# Side-chain changes in a minibinder against a Rhodospirillaceae STAS domain protein

The target was a STAS domain-containing protein from Rhodospirillaceae.

Target sequence: MKITVNEEAGGLNVLLDGVLDFSASTEFKKLVQRLVMSKGKRLTFDLARVSRIDSVGLGLLHIAREELGDNAQRVRLISAQSGVMRMLELTEAGNDFDIVP

Starting binder sequence: SIRRFIRRFRKQAREAIRFIKRLRKVEGEDEEEAEEIREKLEKIIKELNDLFDEAIKEIEKSGDKKEFIRLLRAILILAGRILYSLAA

Here is the predicted structure of the unmutated complex.
């Protein structure tokens, strides 16, 4: 899993590249710890390059929401591909995230 | 039935919470015990993945669709919390 953070005028855009599963855990924890220092900025995960996600990967996204989320501005998930989008739909992730295809 | 899924989840959740608390206490002090706990938490992750996959199959069959979705969400949050605790 490769993670790229871009700071934009509207917040933080996080590009996830690879498989979002158990193997992503170390890099993802480093990301969360880094971003705690950037409180108050809206967080977007760009899922265009996520080839596969499992229950653990979904769990990591929820941890980011819990640790970094802002009640006024929900964490946004953009550009999910078909397999990843299906997992988001099956778990009704739209109840917790702002999802943009 | 959803009862057996809830029982399996609750068993795993109770063990995971206990192990996470213990890991935080012994990490850096008793690394032999810390590694044993990490192995148990990894086993719990595997069991949660299995439970998740089984529960997904039941959503399409069950009249308890809302309860299964709540269970799925509880499973993935716990799995994420465990994995976050294990990560360096």
């Amino acid at each position: 899993m490769k993670i790229t953070v871009n700071e934009e005028a509207g917040g933080l855009n996080v590009l996830l590249d690879g498989v979002l599963d158990f193997s992503a855990s170390t890099e993802f924890k480093k990301l969360v710890q880094r971003l705690v220092m950037s409180k108050g900025k809206r967080l977007t995960f760009d899922l265009a390059r996520v080839s596969r996600i499992d229950s653990v990967g979904l769990g990591l996204l929820h941890i980011a929401r819990e640790e970094l989320g802002d009640n006024a501005q929900r964490v946004r998930l953009i550009s999910a591909q078909s397999g990843v989008m299906r997992m988001l739909e099956l778990t009704e992730a739209g109840n917790d995230f702002d999802i943009v295809p | 039935s959803i009862r057996r899924f809830i029982r399996r989840f609750r068993k795993q959740a109770r063990e995971a919470i206990r192990f996470i608390k213990r890991l935080r206490k012994v990490e850096g002090e008793d690394e032999e015990e810390a590694e044993e706990i990490r192995e148990k938490l990894e086993k719990i992750i595997k069991e949660l993945n299995d439970l998740f996959d089984e529960a997904i199959k039941e959503i399409e069959k069950s009249g308890d669709k809302k309860e299964f979705i709540r269970l799925l969400r509880a499973i993935l949050i716990l799995a994420g919390r465990i994995l976050y605790s294990l990560a360096a």

Every structure and binding outcome described here came from computational prediction, with no experimental measurement.

## 1. L72F

Binder L72, in helix 3, only grazed target L90. Changing it to phenylalanine made no appreciable difference against the reference, meaning the best design so far (here the starting one). F72 found no stable partner, and contacts elsewhere were both gained and lost. The larger ring apparently added nothing useful, and the change was dropped.

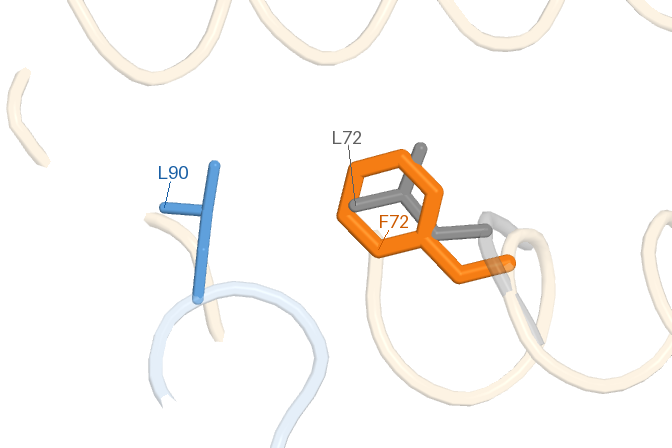
L72F beside target L90, with the old side chain in gray, the new one in orange and target residues in blue. These views use one predicted model apiece and draw its polar contacts as dashes; the text goes by what most predictions agree on, which may be fewer bonds.

## 2. E42N

In helix 2, binder E42 made marginal contact with target F22. With asparagine there, the predicted effect was neutral. N42 had no consistent contact with the target, suggesting that the negative charge had mattered little at this peripheral site. The reference was unchanged.

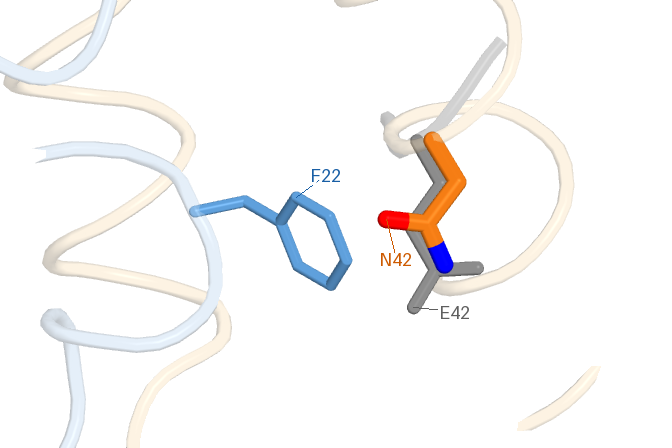
E42N and target F22.

## 3. L83W

Binder L83, late in helix 3, lay against target F22, S25, V56 and L60. The tryptophan variant was level with the reference by the score and was not adopted. W83 reached only F22 and V56, while binder I45 lost F22 and binder I56 gained target L90. Extra bulk thus gave no broader coverage of this largely hydrophobic patch.

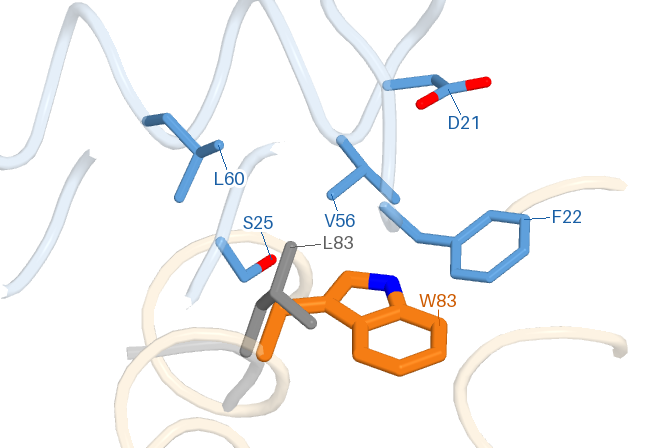
L83W with target D21, F22, S25, V56 and L60.

## 4. L76I

Binder L76, midway along helix 3, rested on target S55, L58 and T91. Its replacement by isoleucine produced a large predicted gain, and this design became the reference.

I76 kept L58 and T91 and contacted H62 in place of S55. Leucine and isoleucine have the same size and similar hydrophobicity, but isoleucine branches closer to the backbone. The gain therefore probably came from shape, with the new branching better suited to the surface between L58, H62 and T91.

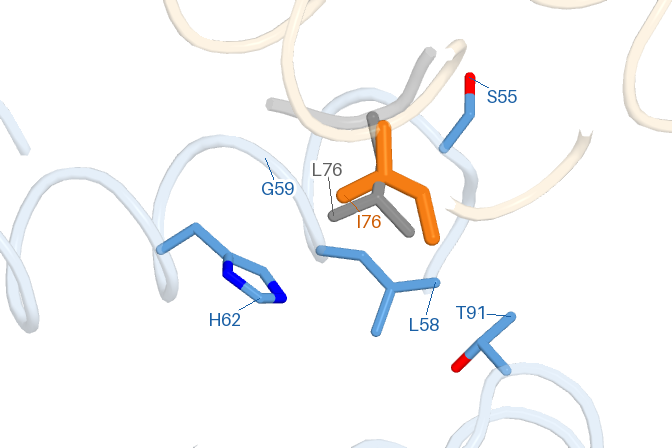
L76I among target S55, L58, G59, H62 and T91.

## 5. L72W

In the new reference, binder L72 sat against target T91. Tryptophan at this position was far inferior by the score and was discarded.

W72 touched both L90 and T91, but binder R73 lost its hydrogen bonds to the backbone of target T91 and E92, and binder I77 lost target H62. Phenylalanine had been tolerated in the starting design, so the still larger indole may have exceeded the available room and disturbed the seating of helix 3.

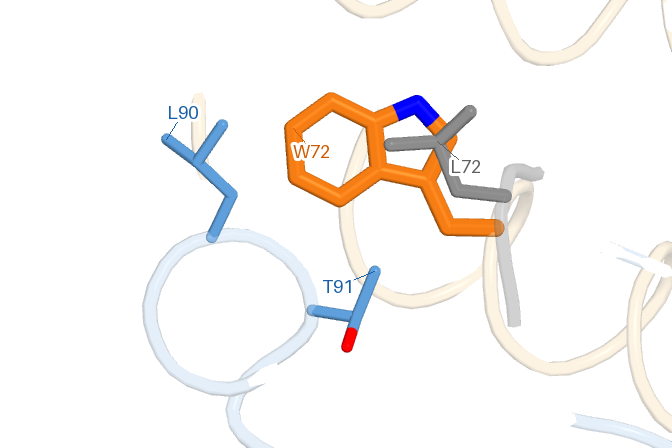
L72W next to target L90 and T91.

## 6. I75K

Binder I75, in helix 3, barely reached target S55. Substituting lysine caused a large predicted loss, and the reference stood.

The complex could not be modelled with confidence, so no new contacts could be assigned. One possibility is that I75 supported the binder's own hydrophobic packing, where a charged side chain would be costly to bury.

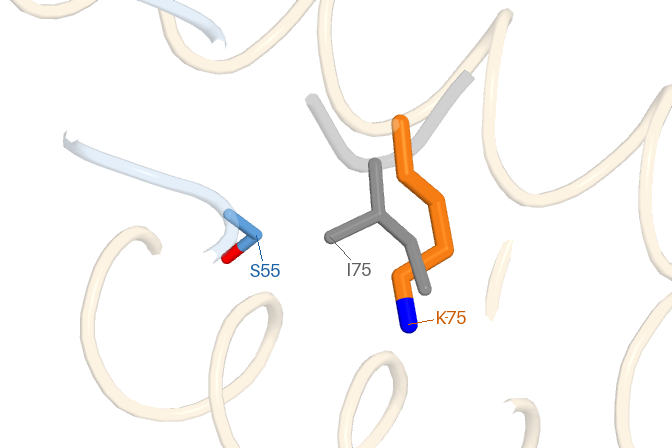
I75K near target S55.

## 7. I76D

Binder I76 was in contact with target L58, H62 and T91. The predicted effect of aspartate here was negative, and isoleucine was retained.

D76 touched only L58. Nearby, binder L72 lost target T91, and binder R73 lost its hydrogen bonds to the target backbone. A short, charged side chain probably could neither fill this site nor offset the cost of shedding its water, consistent with the need for nonpolar fit inferred in step 4.

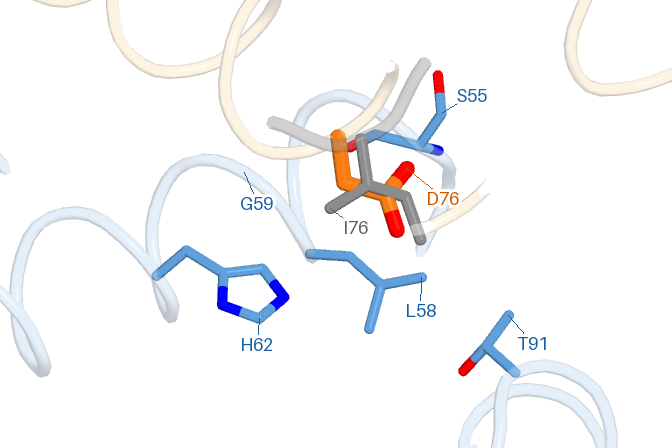
I76D among target S55, L58, G59, H62 and T91.

## 8. R73V

Binder R73, in helix 3, formed a salt bridge with target D96, hydrogen-bonded to the backbone of T91 and E92, and lay against T91. The valine variant was inferior by the score and was not kept.

V73 only brushed T91, and binder I77 lost target H62. Valine has neither the reach nor the positive charge of arginine, so the loss of these polar interactions was the likely cause, although their separate contributions were not resolved.

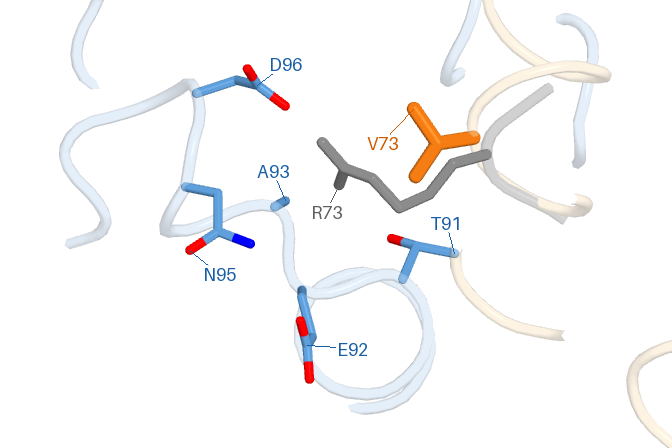
R73V with target T91, E92, A93, N95 and D96.

## 9. N49E

Binder N49, in helix 2, hydrogen-bonded to target D54 and S55 and also rested against D54. Glutamate brought neither a predicted gain nor a loss, leaving the reference in place.

E49 lacked those hydrogen bonds, touched V56 and placed its negative charge near that of D54. Binder E60 also lost its salt bridge with target R86. These mostly unfavorable shifts did not explain the neutral result.

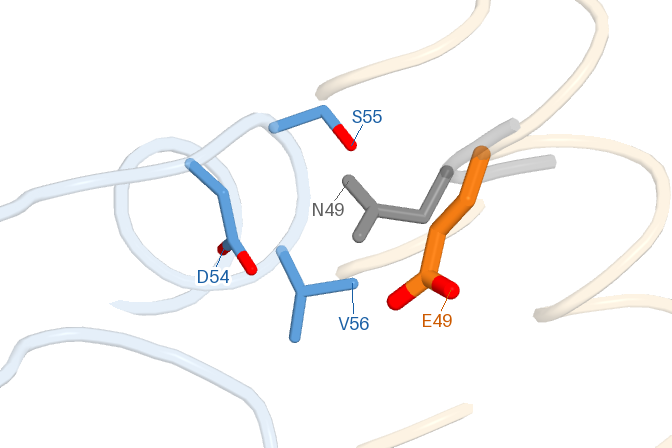
N49E beside target D54, S55 and V56.

## 10. F52Y

Binder F52, in helix 2, packed against target S55, M87 and T91. Changing it to tyrosine had a strongly negative predicted effect, so phenylalanine stayed.

Y52 kept S55 and M87 but lost T91. Binder E42 and I45 also lost target F22, and binder I56 lost target M87, despite some new contacts from helix 3 and the following loop. Tyrosine adds only a hydroxyl, which may have lacked space or a hydrogen-bond partner and displaced helix 2.

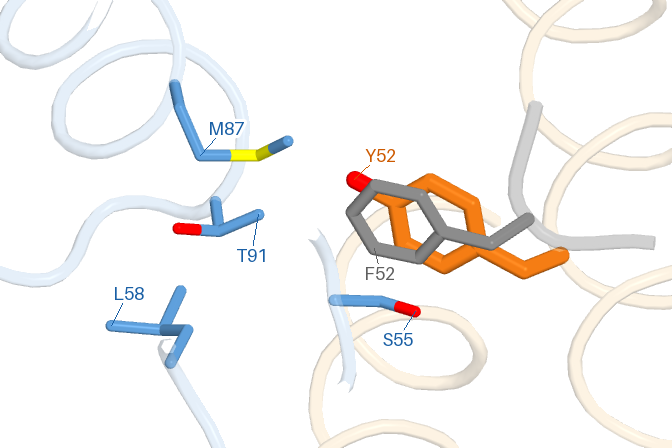
F52Y with target S55, L58, M87 and T91.

## 11. L83Y

Binder L83 still contacted target F22, S25, V56 and L60. Tyrosine in its place gave a predicted loss and was set aside.

Y83 retained only F22 and V56, binder I45 lost F22, and binder A87 gained target S25. Tryptophan had shed the same contacts without penalty in step 3, so those losses alone did not explain the result. The hydroxyl or the different reference may have mattered, but neither aromatic residue offered an advantage.

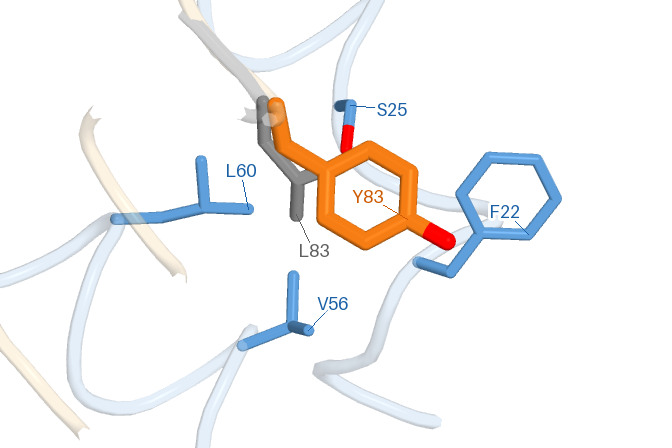
L83Y with target F22, S25, V56 and L60.

## 12. L72V

Binder L72, which lay against target T91, was shortened to valine. The score was essentially unchanged, and the reference was retained. V72 preserved the T91 contact, and binder E60 gained one with target L90. Together with steps 1 and 5, this suggested that the position tolerated a range of hydrophobic sizes short of tryptophan.

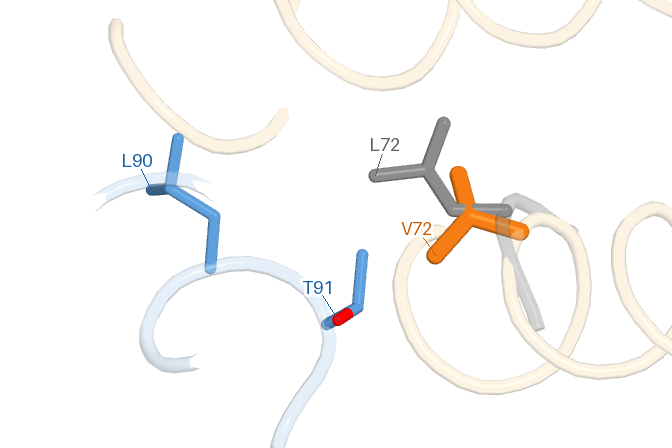
L72V next to target L90 and T91.

## 13. I69V

Binder I69, early in helix 3, rested on target E92. The valine variant was superior by the score and became the reference, now carrying L76I+I69V.

V69 also rested on E92, and no other contacts changed, so the contacts did not account for the gain. Removing a methyl group may have allowed a more comfortable fit against this target loop.

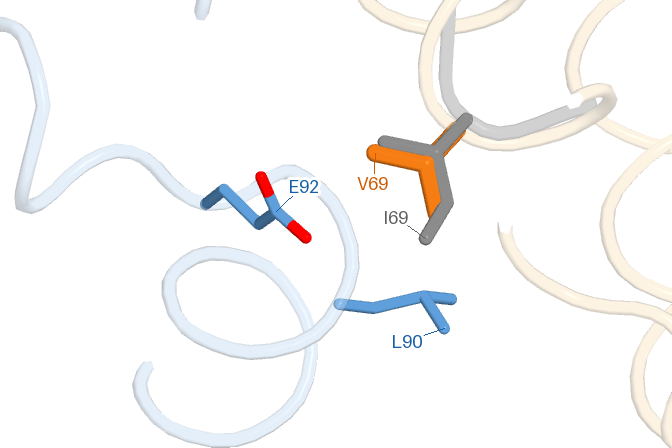
I69V beside target L90 and E92.

## 14. N49Q

In this reference, binder N49 lay against target D54 and hydrogen-bonded to both the side chain and backbone of S55. Lengthening it to glutamine had a negligible predicted effect, and the change was not carried forward.

Q49 hydrogen-bonded to D54 and touched V56. Binder K65 gained interactions with target E89 and E92, while binder R73 lost its bonds to the target backbone and binder I56 lost target M87. The longer amide appeared to exchange one workable arrangement for another.

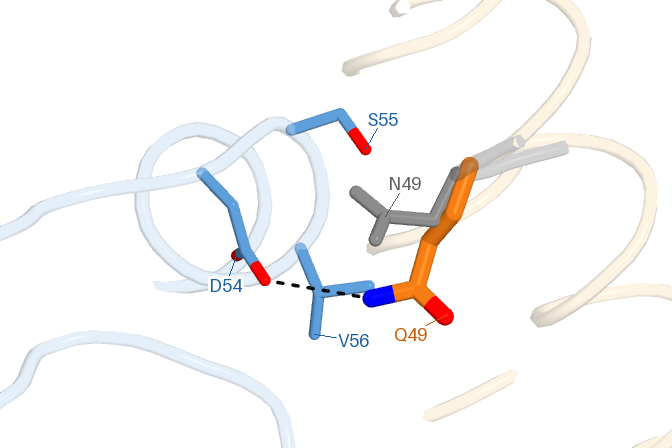
N49Q beside target D54, S55 and V56.

## 15. L23F

Binder L23, in helix 1, had no persistent contact with the target. Phenylalanine there resulted in a predicted loss, and leucine was kept.

F23 likewise stayed clear of the target, and the only new contact was a hydrogen bond from binder K65 to the backbone of target E89. The interface offered no explanation, although the larger ring may have strained packing between the binder's helices.

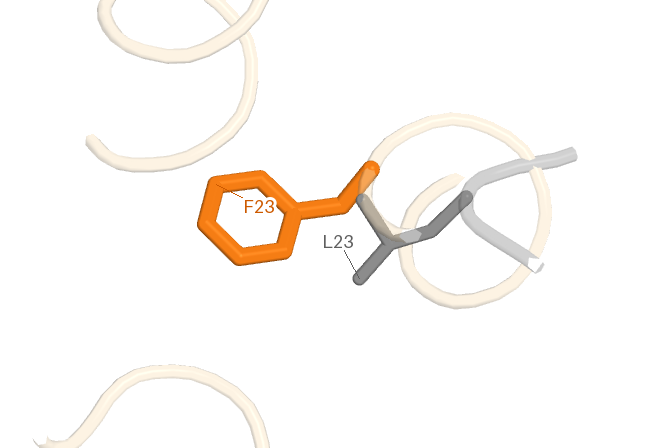
L23F, with no target residue close enough to be drawn.

## 16. N49H

Binder N49, with its contact to target D54 and hydrogen bonds to S55, was changed to histidine. This design was inferior by the score and did not replace the reference.

H49 touched D54 but made no hydrogen bond to the target, and binder I77 lost target H62. Glutamate had also forfeited the hydrogen bonds without a predicted loss, so their absence was an incomplete explanation. The rigid imidazole ring may have been harder to accommodate than the flexible chains of glutamate and glutamine.

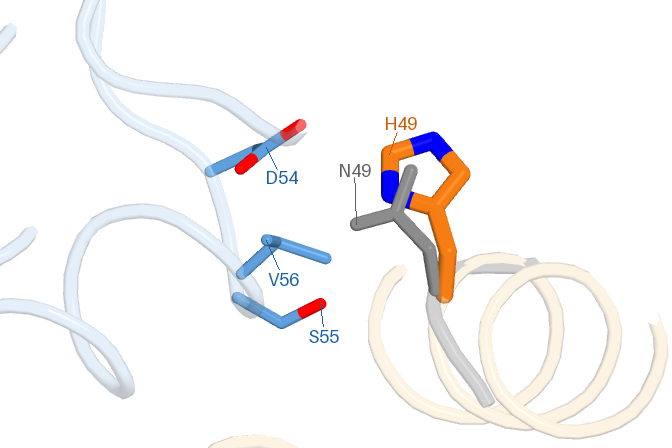
N49H beside target D54, S55 and V56.

## 17. L83A

Binder L83 packed against target F22, V56 and L60 and made a backbone hydrogen bond to K29. The predicted effect of shortening it to alanine was positive, and this design became the reference.

A83 touched only F22. Binder K65 gained a salt bridge with target E92 and a hydrogen bond to the backbone of E89, while binder N49 and I56 gave up some contacts. Similar K65 interactions had brought no gain in step 14, so they were unlikely to be the whole cause. Since larger residues at position 83 had never helped, alanine may have relieved crowding, and its high helix propensity may also have contributed.

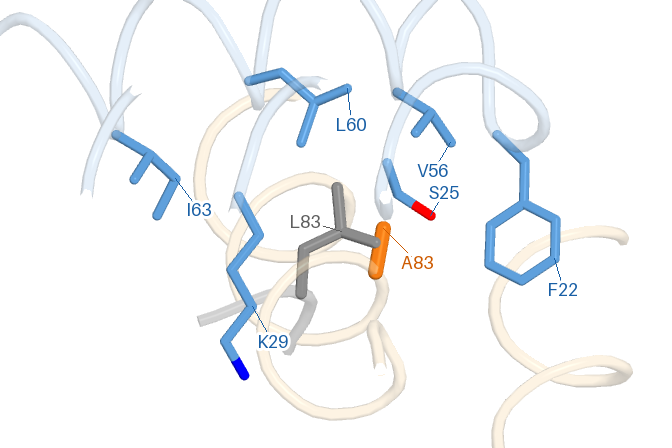
L83A with target F22, S25, K29, V56, L60 and I63.

## Final design

The best design carried L76I+I69V+L83A. It was far superior to the starting design by the score, and its interface was predicted with confidence.

Final binder sequence: SIRRFIRRFRKQAREAIRFIKRLRKVEGEDEEEAEEIREKLEKIIKELNDLFDEAIKEIEKSGDKKEFVRLLRAIIILAGRIAYSLAA

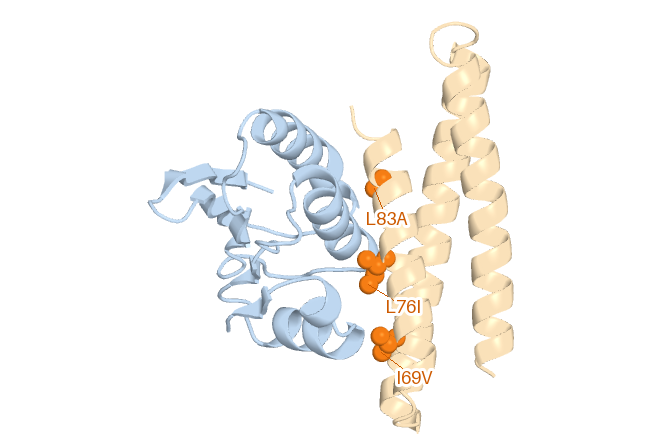
The whole final complex, with the target in pale blue, the binder in pale orange and the side chains that differ from the start as orange spheres.

## What the predictions favored against this target

The predictions favored a closely fitted nonpolar center formed by binder helices 2 and 3. Position 76 was best served by isoleucine, against target S55, L58, H62 and T91, and position 52 by phenylalanine, against target S55, M87 and T91. Smaller side chains were preferred on either side: valine at 69, against target E92, and alanine at 83, against target F22. Leucine and valine served equally at 72, beside target T91.

Among the polar positions, the predictions favored arginine at 73, paired with target D96. Position 49, near target D54 and S55, accepted asparagine, glutamine or glutamate. The final model also held salt bridges from binder E60, K65 and R81 to target R86, E92 and E66, respectively, with binder Y84 and A87 against target K29, although none of these positions was varied.

The predictions argued against charge at binder positions 75 and 76, tyrosine at 52 or 83, tryptophan at 72, histidine at 49, valine at 73 and phenylalanine at 23. Overall, they favored nonpolar side chains of matching shape and modest size, and no change to a larger residue produced a predicted gain.